# Binder interactions with a cyanobacterial SH3 domain-containing protein

The target was an SH3 domain-containing protein from Cyanobacteriota, possibly just one of its domains.

Target sequence: MKALLLATLAALLAVTAKNAQAQALFTPTAEGCAAIIDPAIKTDCQEAYQLRQFYQDEIQDIRTIYQLAELRQSATVWLAPGYGDTSTFDPPARVIVLQQFILADTGEPWIHVRFNPGNYGFIQTSVVE

Starting minibinder: MRAPRLEFIGDGRFRVEIRVADAPDLSIDEIKKRLDIDPEAEVTTETDDDGNEYYVIEYTPPQ

Folding the sequences together gives this model.
Amino acid sequence: MKALLLATLAALLAVTAKNAQAQALFTPTAEGCAAIIDPAIKTDCQEAYQLRQFYQDEIQDIRTIYQLAELRQSATVWLAPGYGDTSTFDPPARVIVLQQFILADTGEPWIHVRFNPGNYGFIQTSVVE
Amino acid sequence: MRAPRLEFIGDGRFRVEIRVADAPDLSIDEIKKRLDIDPEAEVTTETDDDGNEYYVIEYTPPQ
């Protein structure tokens, strides 16, 4: 349940800093994203919102996160939620966790991340040791 | 094989790809509605090396 999901995230990521102002602005709705002035935060907001709309049948139980974290172990990064091309992202590396969700087909927890400017992907958190 | 996909392509722009074979189940008009894309936005087709056809929309989200 939630405790298991949190423990899995802690094994994968170490929160390095909290930016309460950026996190408060990160409202993945059409209106929320449009109101953002900072181009980087606006783009992340649009990425998160567009994903929610496009994949609305594939993902559920979405939670907004928007936190900077460091990768603690190598992760497989998927280009689409639960399918498509993958790549490996290795520490030391910093990522922004935009949001987390449950993949409807499997019931497994995933996070939506930005691992470089303009490079977004998905990590299944339940396979992290 | 490229499944339905939404991708950030830089400069505030996004790209949507839908296989033509999959379009009866998820229409282009519905996708435009989901993403708040201009109904008049240009839809193009692209063909991959294996002969699969895709509908493609590139757009800027509403500001």

All structures were computed, as was each verdict on whether a mutation strengthened, weakened or maintained binding; nothing was measured.

## The binder's first strand and helix

The first variant was F8I+R34Y+D36E+Y59A. In the parent, here the starting design, Phe8 lay against the target's Thr43, Gly118 and Tyr120. Arg34, in the binder's helix, contacted the target's Gln53 and Gln56, hydrogen-bonded to its Phe54 backbone and formed a salt bridge with its Asp57. Binder Asp36 grazed target Ala30 and Tyr49, and binder Tyr59 hydrogen-bonded to target Gln50. The modelled interface deteriorated sharply, with no reliable placement of the binder. Tyrosine cannot form arginine's salt bridge, nor alanine tyrosine's hydrogen bond, so either loss may have mattered.

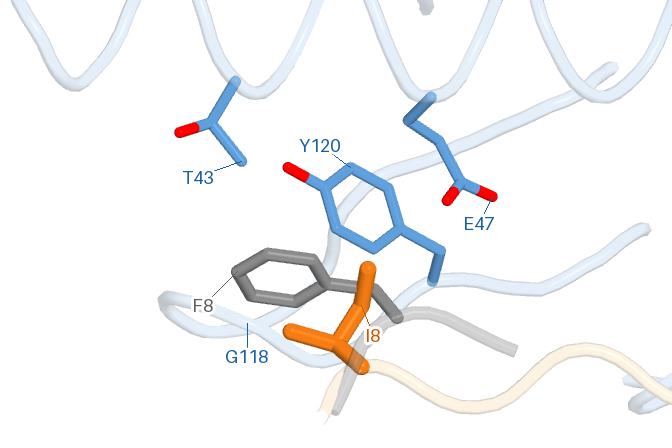
F8I overlaid on the parent's pose near target Thr43, Gly118 and Tyr120, with the old side chain gray, the new one orange and target residues blue. Each close-up shows one of several predicted models, with close polar atoms joined by dashes; the description keeps to bonds found in a majority of the models.

In L6I+G12D+R34Y+P61L, Arg34 changed along with Leu6, which touched the target's Gln50 and Phe54 and made a backbone hydrogen bond to its Tyr55. Of the binder's loop residues, Gly12 had no steady contact and Pro61 rested on target Gln46 and Gln50. Again the modelled interface deteriorated greatly, leaving the pose uncertain. The missing charge was a shared suspect, though isoleucine's branching near the backbone might also have fitted poorly.

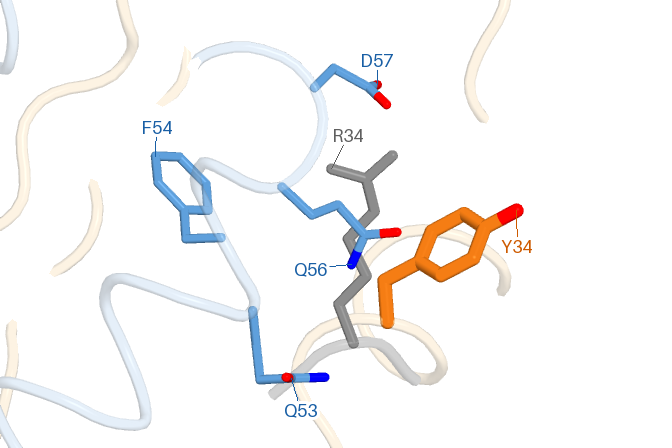
R34Y overlaid on the parent's pose beside target Gln53, Phe54, Gln56 and Asp57.

F8N+R34T put small polar residues in place of the ring near target Tyr120 and the arginine paired with target Asp57. A large deterioration of the modelled interface followed, without a dependable pose. Asparagine offers little nonpolar surface and threonine is short and uncharged, so both sites plausibly suffered.

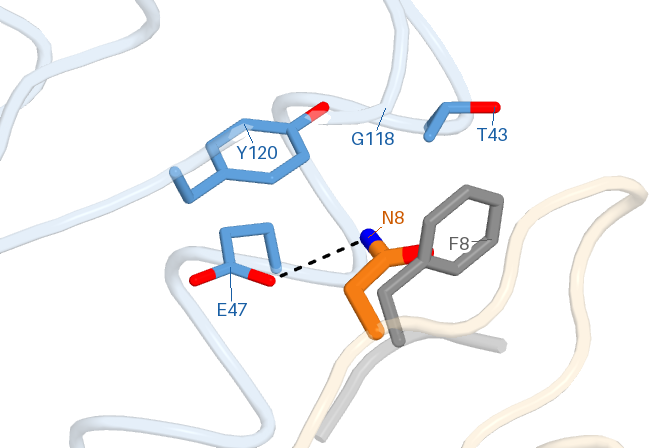
F8N with target Thr43, Glu47, Gly118 and Tyr120.

## The binder's ends and central contacts

A3G+P61V altered Ala3, which leaned on the target's Tyr83, and Pro61, beside its Gln46 and Gln50. The modelled interface improved greatly, and this variant became the parent. Gly3 only brushed Tyr83, while Val61 kept both glutamine contacts. Binder Leu35 gained contact with target Gln53, and binder Tyr59 lost its packing against Gln50. These modest shifts did not explain the size of the gain. Both mutations permit more backbone freedom, which may have helped the binder settle.

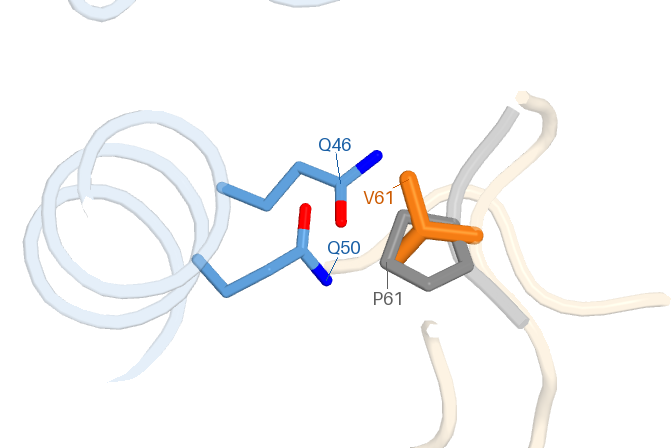
P61V beside target Gln46 and Gln50.

Next came L6S+F8M+F14M+Q63K. Leu6 contacted the target's Gln50, Phe54 and Tyr55, and Phe8 its Thr43, Gly118 and Tyr120. On the second strand, Phe14 covered target Gln46, Glu47 and Gln50, while the terminal Gln63 made a backbone hydrogen bond to target Lys42. The modelled interface deteriorated severely, and no trustworthy pose emerged. Serine may have left a gap beside Phe54, and the new lysine may have been repelled by Lys42, but no single mutation could be blamed.

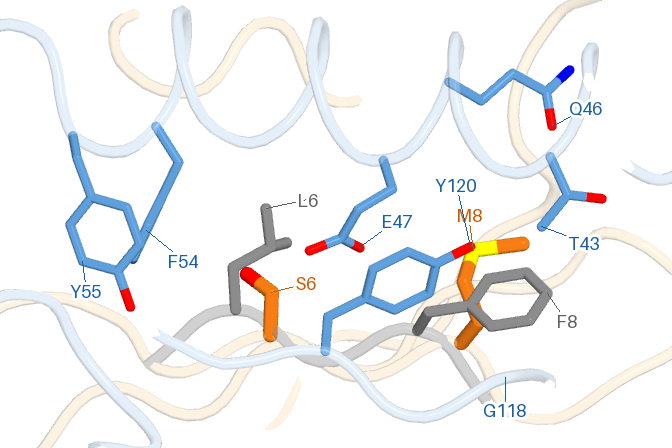
L6S+F8M overlaid on the parent's pose, with target residues including Thr43, Phe54, Tyr55 and Tyr120.

R5Q+L6I+R34N+L35F changed Arg5, which touched target Leu79, and the binder's Leu6, Arg34 and Leu35, all grouped around target Phe54. Here the modelled interface deteriorated heavily, and the binder could not be placed with confidence. Reshaping both leucines while removing the salt bridge probably disrupted the fit around that ring.

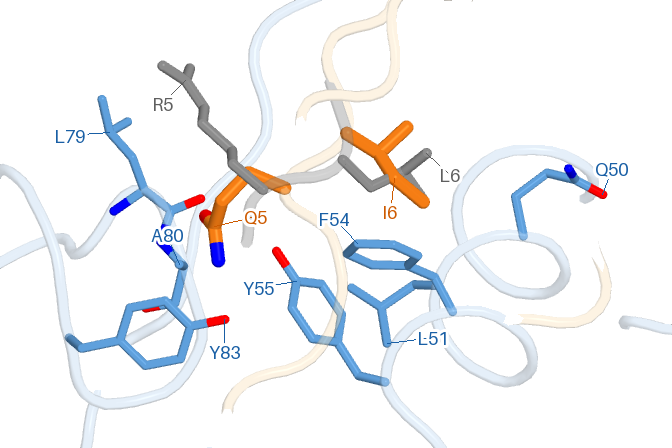
R5Q+L6I overlaid on the parent's pose near target Gln50, Phe54, Tyr55 and Leu79.

F14Y+R34V added a hydroxyl to the ring over target Gln46, Glu47 and Gln50, and replaced the partner of target Asp57. The result was a steep deterioration of the modelled interface, with the pose unresolved. Tyrosine, threonine, asparagine and valine had now all accompanied such losses at binder position 34. This suggested a need for arginine's reach and charge, although it was never mutated alone.

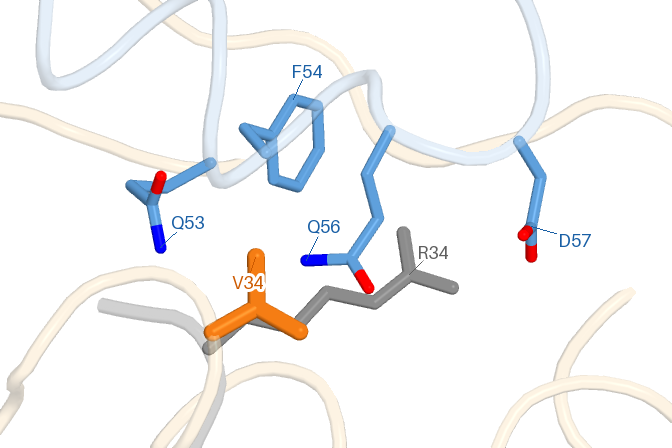
R34V overlaid on the parent's pose beside target Gln53, Phe54, Gln56 and Asp57.

F8M+D11P changed the ring against target Thr43, Gly118 and Tyr120, together with a loop aspartate that had no steady contact. The modelled interface improved, and both mutations were carried forward. Met8 retained Thr43 and Tyr120 and reached target Glu47 instead of Gly118. Pro11 grazed Thr43, and binder Val61 lost contact with target Gln46. Flexible, nonpolar methionine may have suited this site, or proline may have stiffened the loop. The earlier loss involving F8M therefore probably arose from its companion mutations.

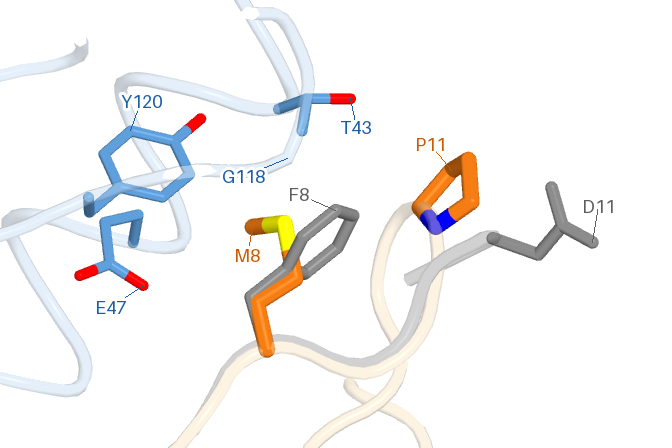
F8M+D11P with target Thr43, Glu47, Gly118 and Tyr120.

## The region around target Tyr55 and Glu58

In P4R+A21E+D36E+P62E, the most engaged of the old residues was Pro4, which touched the target's Phe54 and Tyr83 and made a backbone hydrogen bond to the latter. Ala21 and Asp36 had no steady contacts, and Pro62 skimmed target Gln46. This combination improved the modelled interface and became the parent.

Arg4 kept Phe54, formed a salt bridge with target Glu58 and made a backbone hydrogen bond to target Tyr55, while binder Leu6 lost its Tyr55 contacts. Binder Met1 settled against the target's Tyr55, Glu58 and Pro81. The new glutamates touched the target lightly or not at all, so Arg4 was the likeliest contributor, though it was not isolated.

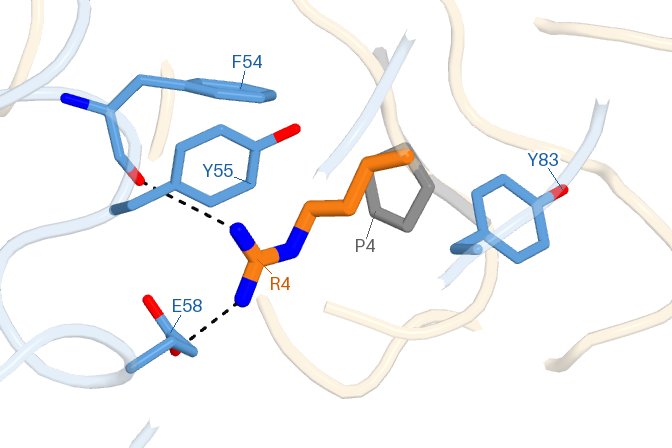
P4R among target Phe54, Tyr55, Glu58 and Tyr83.

G3L+R4F enlarged Gly3, which brushed target Tyr83, and replaced the arginine paired with target Glu58. The modelled interface deteriorated, so the parent stayed. Leu3 lay against Tyr83, and Phe4 contacted target Phe54, Tyr55 and Glu58, with backbone hydrogen bonds to Tyr55 and Tyr83. However, the salt bridge vanished, and binder Met1 left Tyr55, Glu58 and Pro81. Added nonpolar contact apparently did not repay those losses.

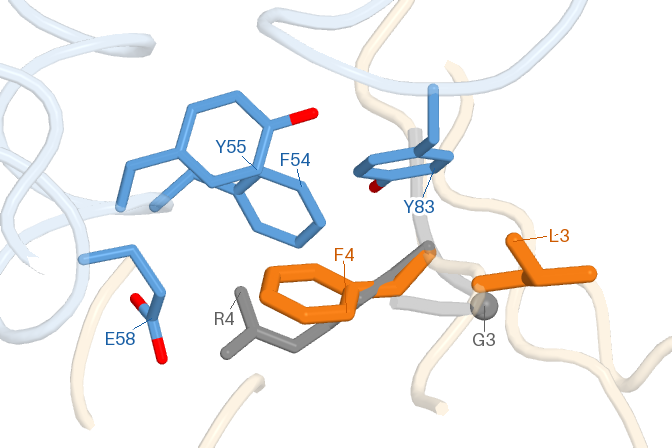
G3L+R4F with target Phe54, Tyr55, Glu58 and Tyr83.

G3T+R4Q placed neutral polar residues at the same positions, near target Tyr83 and Glu58. This time the modelled interface deteriorated greatly. The binder shifted, neither new residue held a steady contact, and Met1 again lost its hold on the target. Glutamine can donate hydrogen bonds but lacks arginine's charge and length, which may have left this end unanchored.

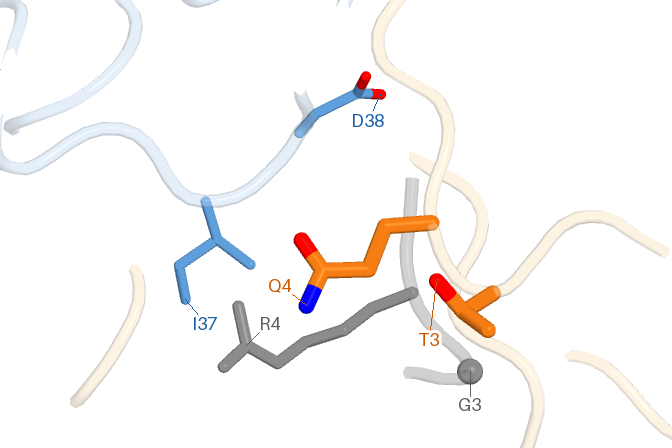
G3T+R4Q with the old binder overlaid on the new pose, near target Ile37 and Asp38.

## The binder's loops and termini

R2E+G12F changed residues at the margins: Arg2 grazed target Tyr83 and Gly12 grazed target Gln46. The modelled interface deteriorated drastically, with no credible pose. Such light contacts did not explain the loss. Phenylalanine may have strained a turn that needed glycine, or glutamate may have been unwelcome near the target's acidic residues.

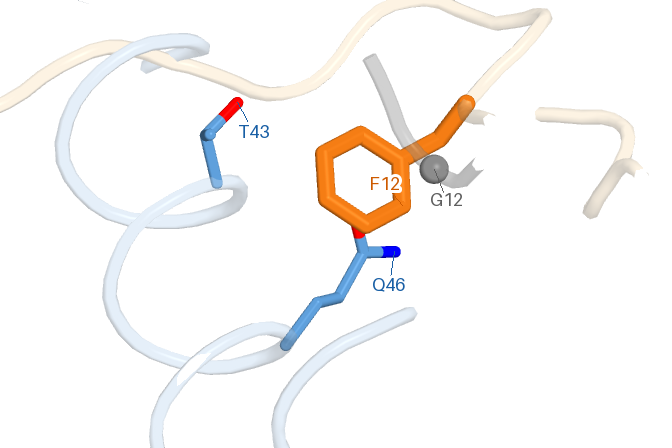
G12F overlaid on the parent's pose beside target Thr43 and Gln46.

R4I+Y54F+V61A+Q63K replaced Arg4, the partner of target Glu58, and the binder's Tyr54, which skimmed target Tyr83. It also changed Val61, against target Gln46 and Gln50, and Gln63, lightly touching target Ala34, Lys42 and Gln46. The deterioration of the modelled interface was large. Ile4 retained only target Phe54, Ala61 only Gln50, and Lys63 met target Ala30, while the binder's new Phe54 had no steady contact. Binder Met1 lost target Pro81 and Leu103, and binder Arg5 lost target Ala80. Both ends had probably loosened.

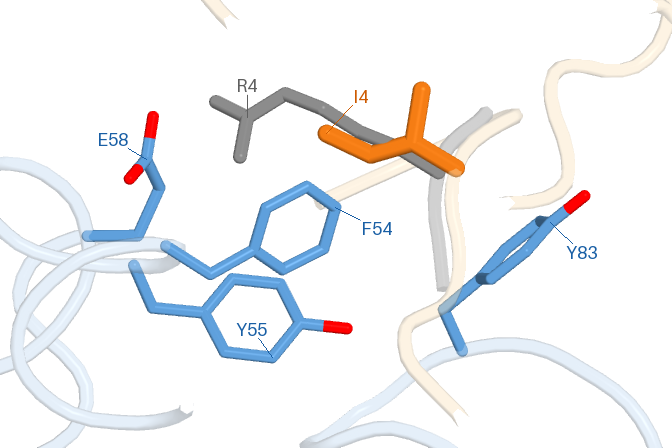
R4I with target Phe54, Tyr55, Glu58 and Tyr83.

G12A+Q63F added a methyl group to the glycine near target Gln46 and put a ring at the terminus near target Ala34 and Lys42. The modelled interface deteriorated sharply, and the binder's position became uncertain. Every variant replacing Gly12 had fared badly, consistent with a backbone shape that favors glycine, though the bulky terminus could equally have been responsible here.

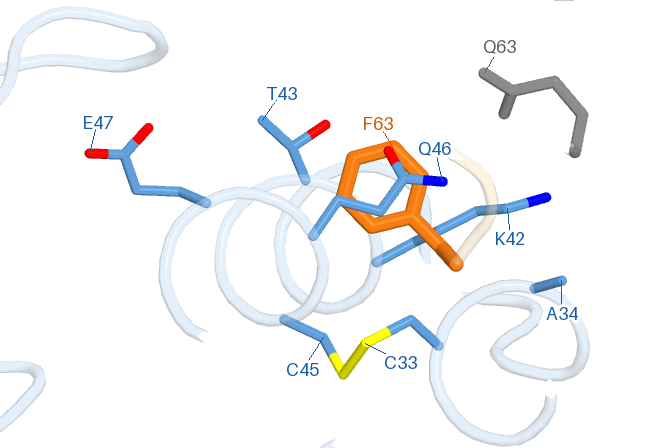
Q63F overlaid on the parent's pose near target Ala34, Lys42 and Gln46.

G3A+R4I restored the original alanine near target Tyr83 and replaced the arginine that reached target Glu58. The modelled interface underwent a major deterioration. Ala3 only grazed Tyr83, while Ile4 touched target Phe54 and Tyr55 and made a backbone hydrogen bond to Tyr83. Binder Leu6 regained its hydrogen bond to Tyr55, but the salt bridge and Met1's contacts with Tyr55, Glu58 and Pro81 disappeared. Those interactions again seemed more valuable than their replacements.

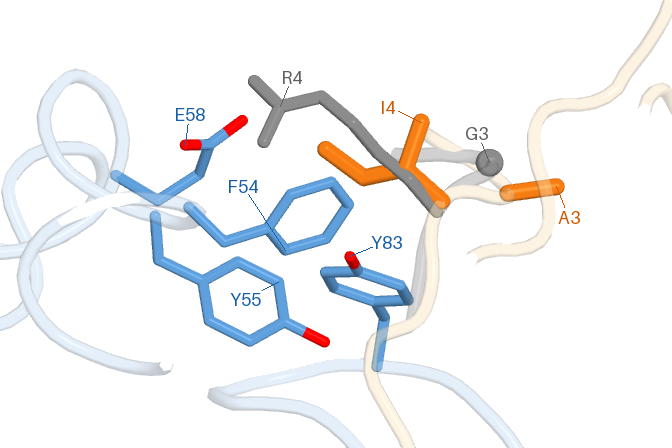
G3A+R4I with target Phe54, Tyr55, Glu58 and Tyr83.

M1Y+R4M+R5F+Q63K changed Met1, which lay against the target's Tyr55, Glu58, Pro81 and Leu103, and Arg4, paired with Glu58. It also replaced Arg5, beside target Leu79 and Ala80, and Gln63, near target Lys42. The modelled interface deteriorated profoundly, leaving no reliable pose. Methionine has much of arginine's length but no charge, and the new rings may have crowded their sites.

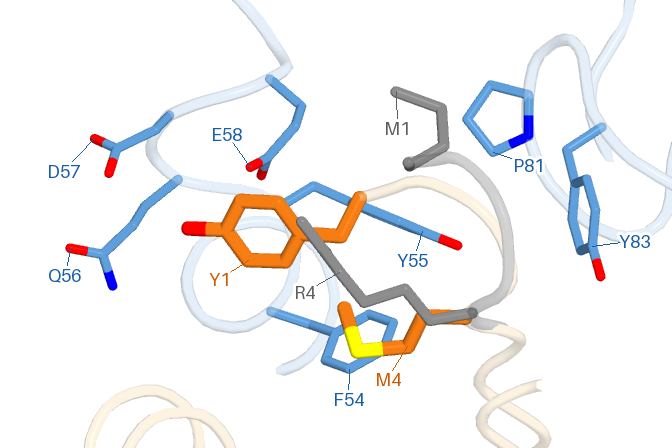
M1Y+R4M overlaid on the parent's pose near target Tyr55, Glu58, Pro81 and Tyr83.

## What the target wants from a binder

The best design combined A3G+P4R+F8M+D11P+A21E+D36E+P61V+P62E. Its modelled interface was confidently predicted and greatly improved over the start.

Final sequence: MRGRRLEMIGPGRFRVEIRVEDAPDLSIDEIKKRLEIDPEAEVTTETDDDGNEYYVIEYTVEQ

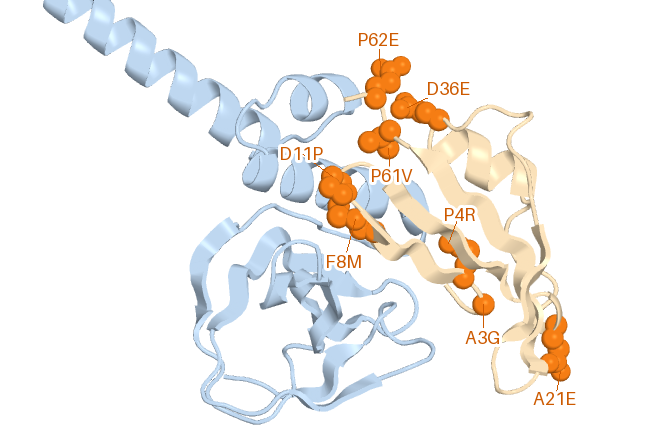
The whole final complex, with the target pale blue, the binder pale orange and side chains that differ from the start as orange spheres.

The predictions favored nonpolar side chains around the target's Phe54, supplied by the binder's Leu6, Val16, Ile31 and Leu35. Beside this cluster they favored long, positive side chains, with binder Arg4 paired to target Glu58, and binder Arg34 to both Asp57 and Glu58. The binder's Met1 covered target Tyr55, Pro81 and Leu103, and its Arg5 lay along target Leu79 and Ala80.

On the other flank, the favored design placed flexible Met8 against target Thr43, Glu47 and Tyr120. Its Phe14 and Val61 covered target Gln46 and Gln50, and its Tyr59 hydrogen-bonded to Gln50.

The predictions argued against neutral replacements for Arg4 or Arg34, reshaping Leu6, displacing Met1, adding side chains at Gly3 or Gly12, and putting lysine or phenylalanine at binder position 63. Because every variant combined mutations, these preferences remained inferences from recurring patterns.